Client: The target is a 2'-5' RNA ligase family protein from Sphingosinicellaceae: MTDTATPSATDHRPLILTAQLDRTAAARFEALRRAHFPPERNIVPAHVTLFHQLPGSTLDAVVAHLLAVARAQPVLMADVAPPRSLGNGVAFDLRCPELTTLHADLAAHWAGLTIAQDHGRLRPHVTVQNKVSAATAAATLQLLAADFMPWRVQVTGVTLWRYLGGPWQHIRDIGFRAPRR

The starting binder is a nanobody: EVQLVESGGGLVQPGGSLRLSCAASGRTSGVTIMAWYRQAPGKGRELVAGITKKGKAIYADSVKGRFTISRDNAKNTLYLQMNSLRPEDTAVYYCVALFPLGFERLRPPVSDFGYWGQGTLVTVSS

This is the structural model for those sequences.
Amino acid sequence: MTDTATPSATDHRPLILTAQLDRTAAARFEALRRAHFPPERNIVPAHVTLFHQLPGSTLDAVVAHLLAVARAQPVLMADVAPPRSLGNGVAFDLRCPELTTLHADLAAHWAGLTIAQDHGRLRPHVTVQNKVSAATAAATLQLLAADFMPWRVQVTGVTLWRYLGGPWQHIRDIGFRAPRR
Amino acid sequence: EVQLVESGGGLVQPGGSLRLSCAASGRTSGVTIMAWYRQAPGKGRELVAGITKKGKAIYADSVKGRFTISRDNAKNTLYLQMNSLRPEDTAVYYCVALFPLGFERLRPPVSDFGYWGQGTLVTVSS
Repeated sequence: MTDTATPSATDHRPLILTAQLDRTAAARFEALRRAHFPPERNIVPAHVTLFHQLPGSTLDAVVAHLLAVARAQPVLMADVAPPRSLGNGVAFDLRCPELTTLHADLAAHWAGLTIAQDHGRLRPHVTVQNKVSAATAAATLQLLAADFMPWRVQVTGVTLWRYLGGPWQHIRDIGFRAPRR
Repeated sequence: EVQLVESGGGLVQPGGSLRLSCAASGRTSGVTIMAWYRQAPGKGRELVAGITKKGKAIYADSVKGRFTISRDNAKNTLYLQMNSLRPEDTAVYYCVALFPLGFERLRPPVSDFGYWGQGTLVTVSS
């Protein structure tokens, strides 16, 4: 490895930021994804994307900012909405105005560093199925929507990842402020 | 606790028929949907058919017109009539009792979204 190693250089591979859900919610969405996402394509955990791409070279500044923001950000409550069609998949929207506000504030702070997909108002969601036929997605949607009951989940923090061309490399979990115990 | 016992699997020739049954017992009051999933060797589980308390049936596209799901509420039993069977229908078939994802008192274990039976093998081979 060492004799042809590239000189120390900034890692430019993109960063991904996701919202962190409470353990029960995360496990449940992961189980839904395991059952409905094509297994050969299911290479990342169930997630709530906040930013699809930030410049990889900005890692230290991004971490420092997220730590500062998280100190003042209490754990949030989100309402899980009925499942909806992605055409070739199914997702659950999360209704959480405070998360939408946090996203807008982060987007303003990182202006000029974000991609077009991350512009505009956040529509936070968890994808449990994608990359299937429209007919398969329609059947899954009907099953998951039948007698749906809304429930609430906690948004407990954010997770930062590095995109590796398919898989995601975990960098950091950054927790929001919990109530005093 | 919901217990599910599947029966009716077996070996059948292409074009043949089988009828699967699933007897549900235990605390079934929170169950909103009963469904059949299947898992072929080396593949993930996939939805085959589901049926609501009110009798609305939902089918995977691959089985539509060949399979019929039904439910006997008095016997608390789920059925799957499988006609015109093909080799690609070969799989372990699972009965699943689903709860609404937010139904706190009767939630399945954290790592799943419903209660699952042990499965019954269907082999379609000449």

Where do they meet?

Consultant: On a largely helical face of the target. Binder I33, L47 and I58 gather around target L143, and binder Y37 hydrogen-bonds to target H36. From the CDR3 loop, L101 lies against target R28, L32, F92 and W151, while F113 covers target A31, L32, A35 and H36. Numbering is sequential along each chain, not an antibody scheme. All structures and outcomes here are computed, and none is measured.

Client: Could L101I cost the binder some of its grip?

Consultant: Yes, the predicted grip loosens sharply. Leucine fits against target L32, F92 and W151 and makes a backbone hydrogen bond to R28, whereas the isoleucine candidate has no reliable placement. Branching nearer the backbone may spoil the fit.

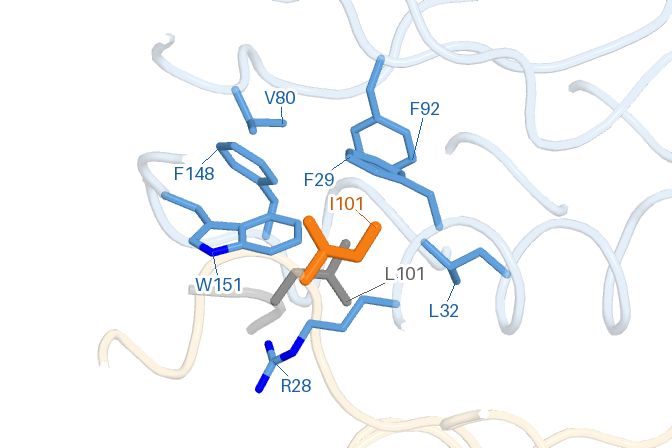
Binder swap L101I, old side chain gray and new orange, with target R28, L32, F92 and W151 in blue. Here and below, any dashes link polar atoms that lie close in one sampled model; some don't hold up in repeat predictions, and the text doesn't count them.

Client: After R107N, does the nanobody bind more or less avidly?

Consultant: Apparently neither; predicted binding is about the same, so the starting design stays. This CDR3 arginine touches target R28 despite their like charges, and asparagine makes no lasting contact. Lost packing and relieved repulsion may cancel.

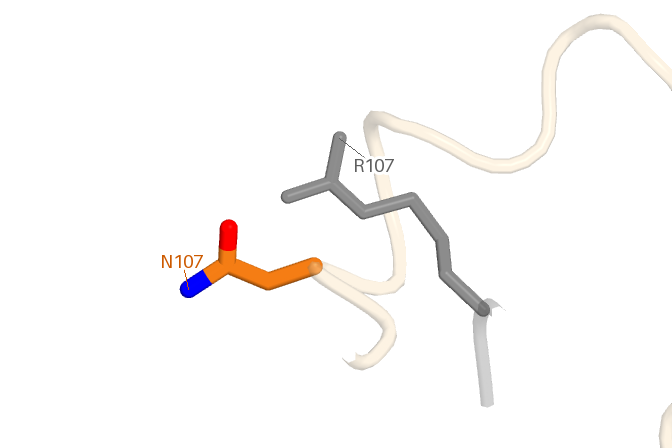
Binder swap R107N, with the old binder overlaid on the new pose and no target residue near enough to draw.

Client: True or false: I58V makes it a weaker binder.

Consultant: True, it is predicted to be much weaker. In CDR2, I58 rests on target A139, Q142 and L143. Valine is just one carbon smaller, yet leaves the pose uncertain, suggesting that isoleucine's reach matters.

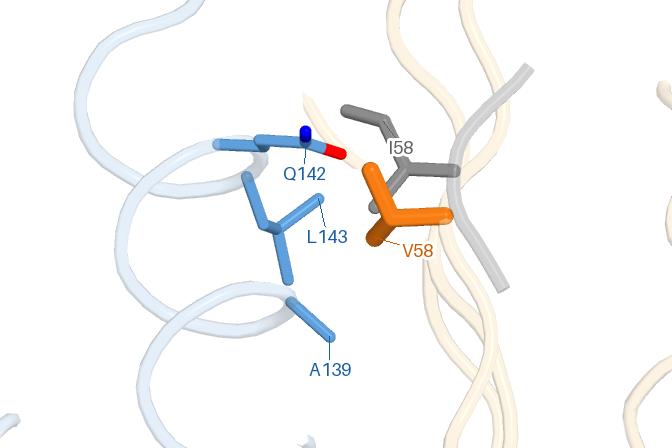
Binder swap I58V beside target A139, Q142 and L143.

Client: Is complex formation favoured or disfavoured by S111G?

Consultant: Favoured in the prediction, making this the best design so far. The CDR3 serine has a backbone hydrogen bond to target R34, while glycine only grazes target A27 and A31. Those contacts don't explain the gain; perhaps glycine lets the loop bend more comfortably.

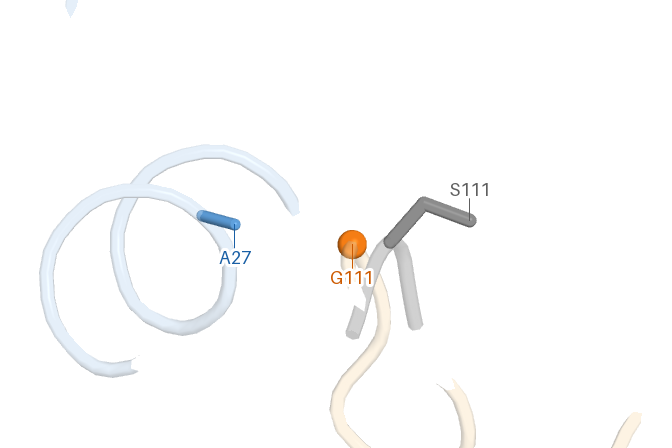
Binder swap S111G near target A27.

Client: Is I33F an upgrade over that design?

Consultant: No, it's a large predicted downgrade. I33 in CDR1 sits against target L143 and A146, and with phenylalanine no dependable pose emerges. The rigid ring is probably too bulky for that space.

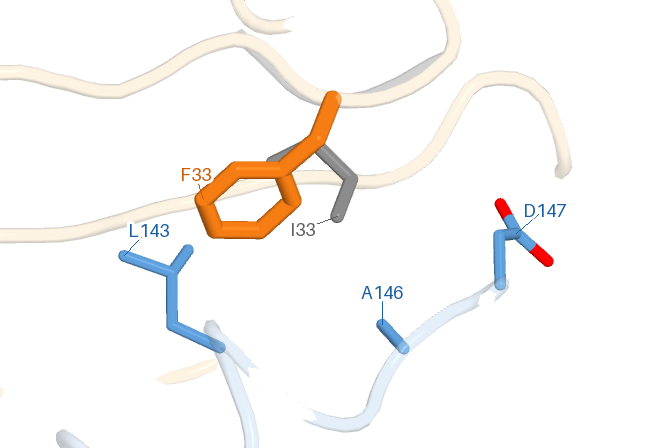
Binder swap I33F, overlaid on the earlier design's pose, with target L143, A146 and D147.

Client: Is the G114M candidate a weaker or stronger partner?

Consultant: Stronger, as modelled, so it joins S111G in the best design so far. Glycine here in CDR3 has no stable contact, while methionine reaches target A35. Binder W116 also gains A35, and binder F113 trades it for target R28, while binder Y37 and L98 lose target L143. Better nonpolar cover of A35 plausibly outweighs the losses.

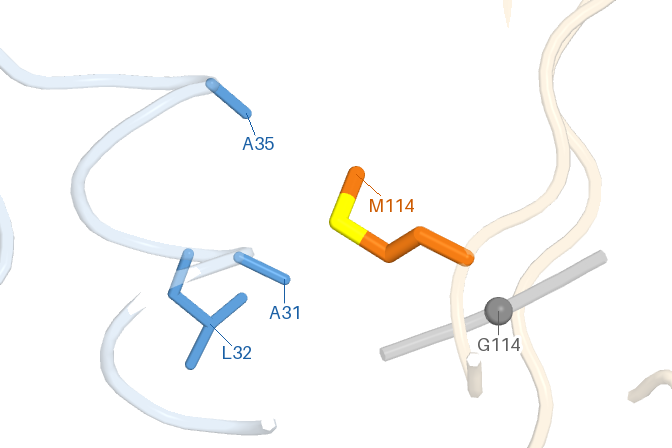
Binder swap G114M facing target A31, L32 and A35.

Client: Could V110D loosen the grip?

Consultant: No, the computed grip stays much as before, and the swap is not kept. Neither valine nor aspartate at this CDR3 position holds a contact with the target. Binder T52 picks up target D147, without evident benefit.

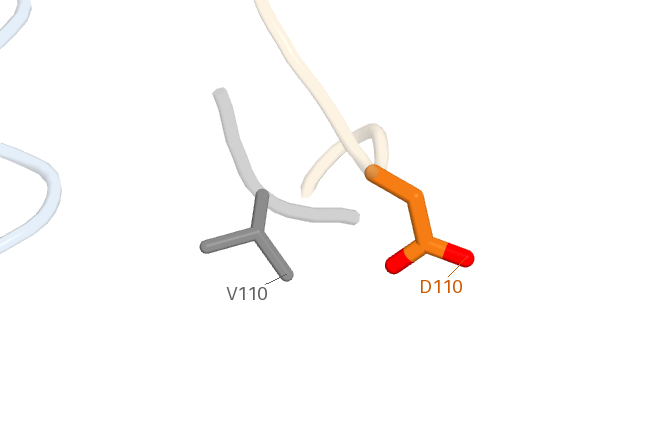
Binder swap V110D, with the old binder overlaid on the new pose and no target residue within drawing range.

Client: With I58F, is binding more or less avid?

Consultant: Less avid, by prediction. In the best design so far, binder I58 touches target Q142 and L143, and phenylalanine touches the same residues. The contacts leave the loss unexplained, though a flat ring may fit the helix less snugly.

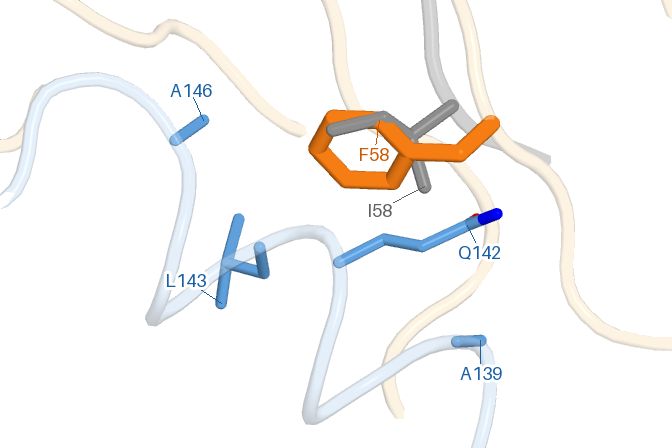
Binder swap I58F alongside target A139, Q142, L143 and A146.

Client: True or false: M114Y weakens binding.

Consultant: True, expected binding falls steeply. Tyrosine keeps methionine's contact with target A35, adds L32 and hydrogen-bonds to H36. But binder Y37 stops packing against H36, and binder D61 leaves target A135. The ring may win its local contacts by disturbing the wider interface.

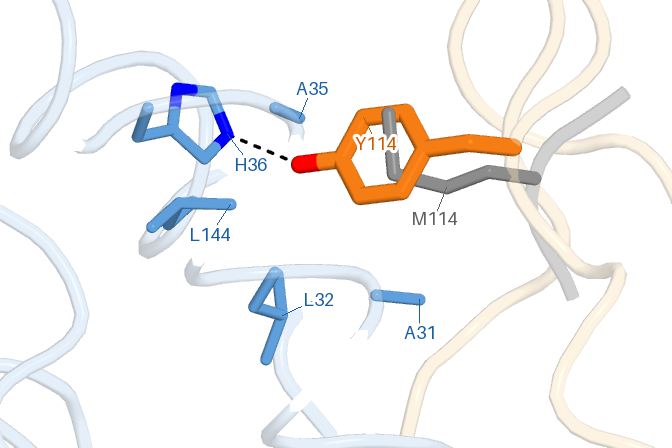
Binder swap M114Y among target A31, L32, A35 and H36.

Client: Does I58Y favour or disfavour the complex?

Consultant: It heavily disfavours the modelled complex. Tyrosine retains target Q142 but exchanges L143 for A146, while binder F103 gains target R28. Giving up hydrophobic contact with L143 is a likely cost.

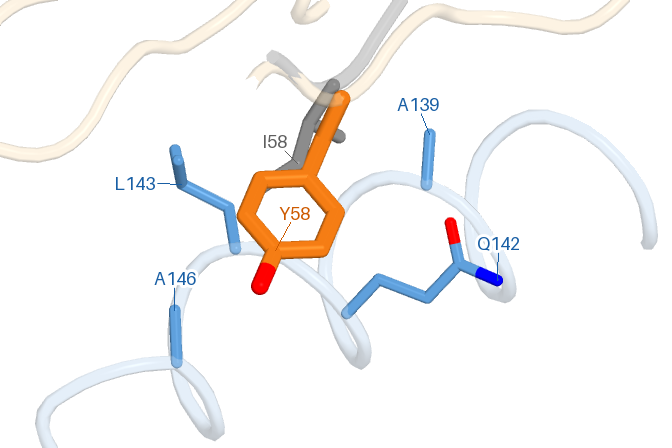
Binder swap I58Y with target A139, Q142, L143 and A146.

Client: Would L101Y be an upgrade for binding?

Consultant: No, the prediction is a downgrade. The backbone hydrogen bond to target R28 survives, but leucine's packing with L32, F92 and W151 disappears, and binder T32 loses target D147. That hydrophobic patch seems ill suited to a larger ring with a polar tip.

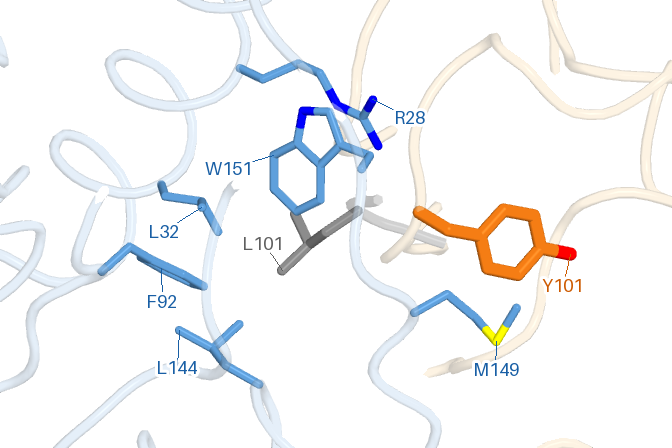
Binder swap L101Y near target R28, L32, F92 and W151.

Client: Does I58L make a weaker or stronger partner?

Consultant: Weaker, the model suggests. Leucine meets target Q142 and L143 as isoleucine does, although binder T32 comes away from target D147. The two side chains are isomers, so the position of the branch probably matters.

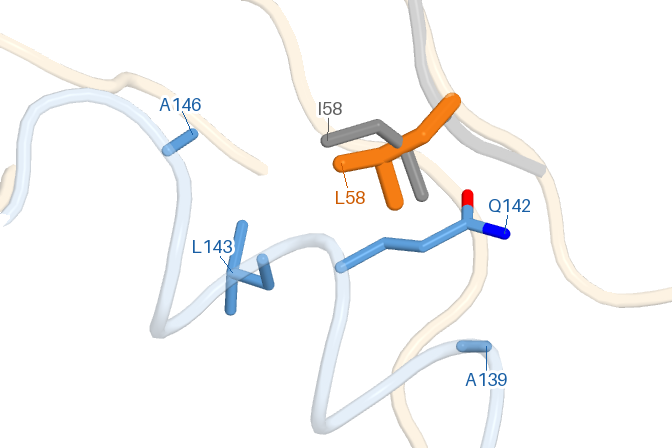
Binder swap I58L next to target A139, Q142, L143 and A146.

Client: Might M114D cost the binder some grip?

Consultant: Yes, a great deal of its predicted grip. Methionine lies against target A35, while the aspartate candidate cannot be placed with confidence. An alanine methyl group offers a carboxylate nothing in return for shedding water, which may be the trouble.

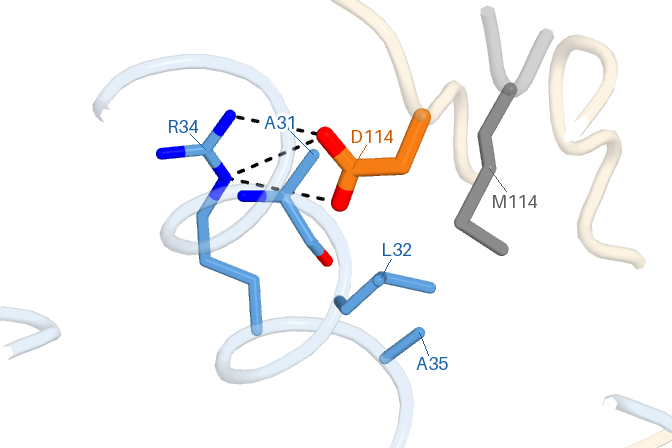
Binder swap M114D with target A31, L32, R34 and A35.

Client: After I58F+M114F, does it bind more or less avidly?

Consultant: Far less avidly, as computed. Binder F58 adds target A146 to Q142 and L143, and binder F114 adds target L32 and H36 to A35. Meanwhile binder Y37 and W116 lose their packing against H36 and A35, respectively. I58F alone does less harm, so the ring at 114 probably adds to the damage by displacing its neighbours.

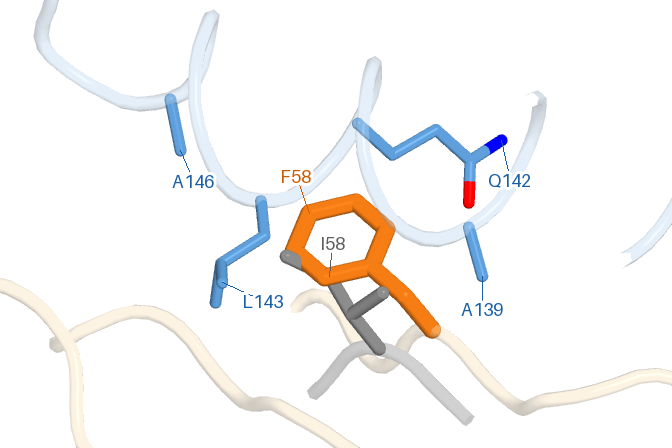
Binder swap I58F from the paired candidate, with target A139, Q142, L143 and A146.

Client: True or false: I58R gives a weaker binder.

Consultant: True, by a wide predicted margin. Of isoleucine's partners, arginine keeps target Q142 and drops L143. A long, charged side chain seems a poor substitute for compact hydrophobic packing.

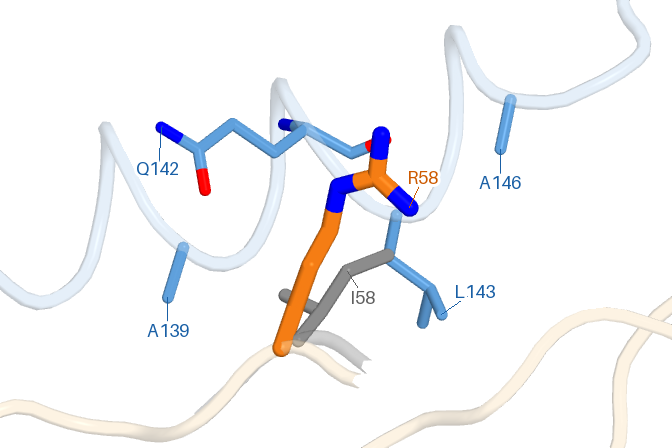
Binder swap I58R opposite target A139, Q142, L143 and A146.

Client: Is complex formation favoured or disfavoured by I33M?

Consultant: Disfavoured, according to the model. Methionine preserves isoleucine's contact with target L143, but the adjacent binder T32 loses target D147. The shorter, branched isoleucine may seat CDR1 better.

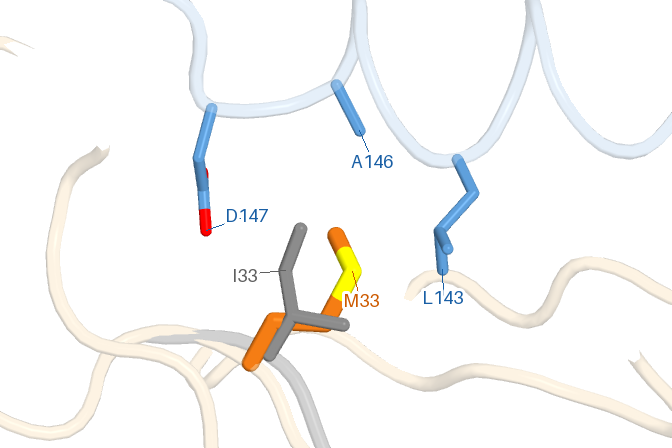
Binder swap I33M beside target L143, A146 and D147.

Client: Is L101K an upgrade on the best design so far?

Consultant: No, it's a computed downgrade. Lysine touches target M149, giving up the hydrogen bond to R28 and the packing with L32, F92 and W151. Binder F103 and M114 gain W151 and L32, respectively, while binder F113 loses target A31. The charge presumably avoids the hydrophobic patch, and the other residues don't fully compensate.

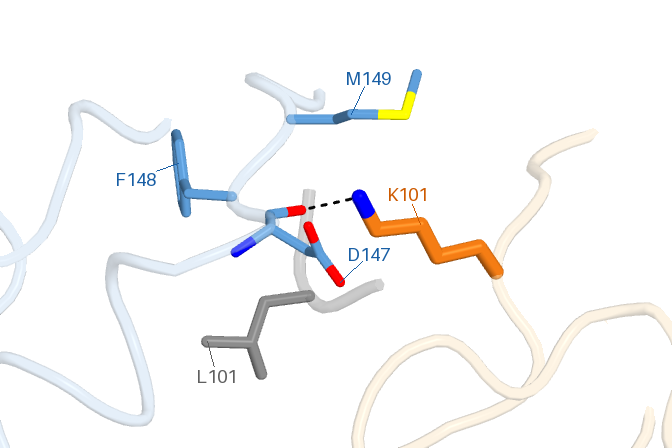
Binder swap L101K, with the old binder overlaid on the new pose, near target D147, F148 and M149.

Client: Is the E104R+V110D candidate a weaker or stronger partner?

Consultant: Stronger in the prediction, and both CDR3 swaps are kept. Binder E104 only brushes target P150, and R104 has no persistent contact. Where V110 had no partner, D110 forms a salt bridge with target R23. Binder T32 gains a hydrogen bond to target D147 and binder F103 a backbone one to target R28, while binder F113 loses target A31. V110D alone makes little difference and E104R is never tried alone, so the gain could come from the arginine or from the two together.

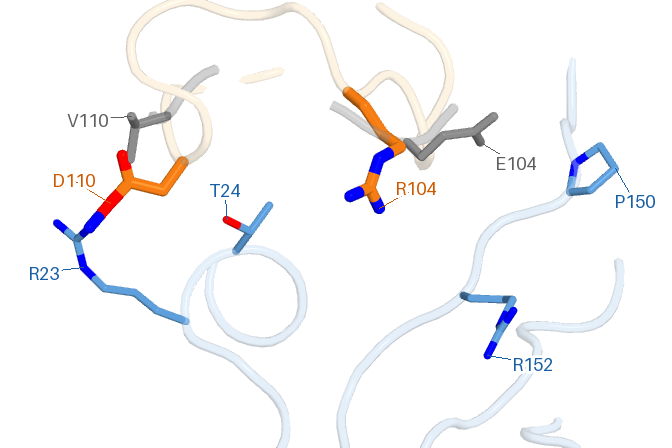
Binder swaps E104R+V110D with target R23, T24, P150 and R152.

Client: Which design comes out best overall?

Consultant: The one carrying E104R+V110D+S111G+G114M. It is predicted to bind far better than the start, with a confidently modelled interface. Its sequence is: EVQLVESGGGLVQPGGSLRLSCAASGRTSGVTIMAWYRQAPGKGRELVAGITKKGKAIYADSVKGRFTISRDNAKNTLYLQMNSLRPEDTAVYYCVALFPLGFRRLRPPDGDFMYWGQGTLVTVSS

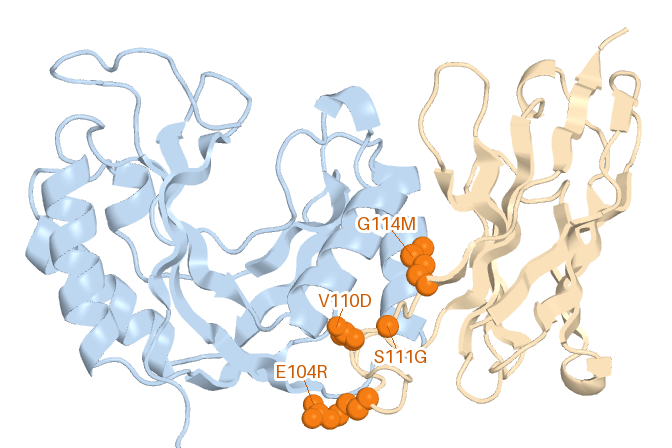
The whole final complex, with the target pale blue, the binder pale orange and side chains that differ from the start as orange spheres.

Client: So what does this target want from a binder?

Consultant: The predictions favour closely fitted aliphatic side chains at three places. Target L32, F92 and W151 prefer leucine at binder 101 over isoleucine, tyrosine or lysine. The surface around target L143 prefers isoleucine at binder 33 and 58, and at 58 even valine and leucine fall short. Target A35 prefers flexible methionine at binder 114, with binder W116 alongside.

Around these, the best model has hydrogen bonds from binder T32 to target D147, from binder Y37 to target H36, and from binder L101 and F103 to target R28. In CDR3, the predictions also favour glycine at 111 and the pairing of R104 with D110, while 107 tolerates asparagine.

They argue against aromatic rings at binder 33, 58, 101 and 114, and against the charged residues tried at 58, 101 and 114. Judge each swap across the whole interface, since a side chain can gain contacts of its own while predicted binding falls.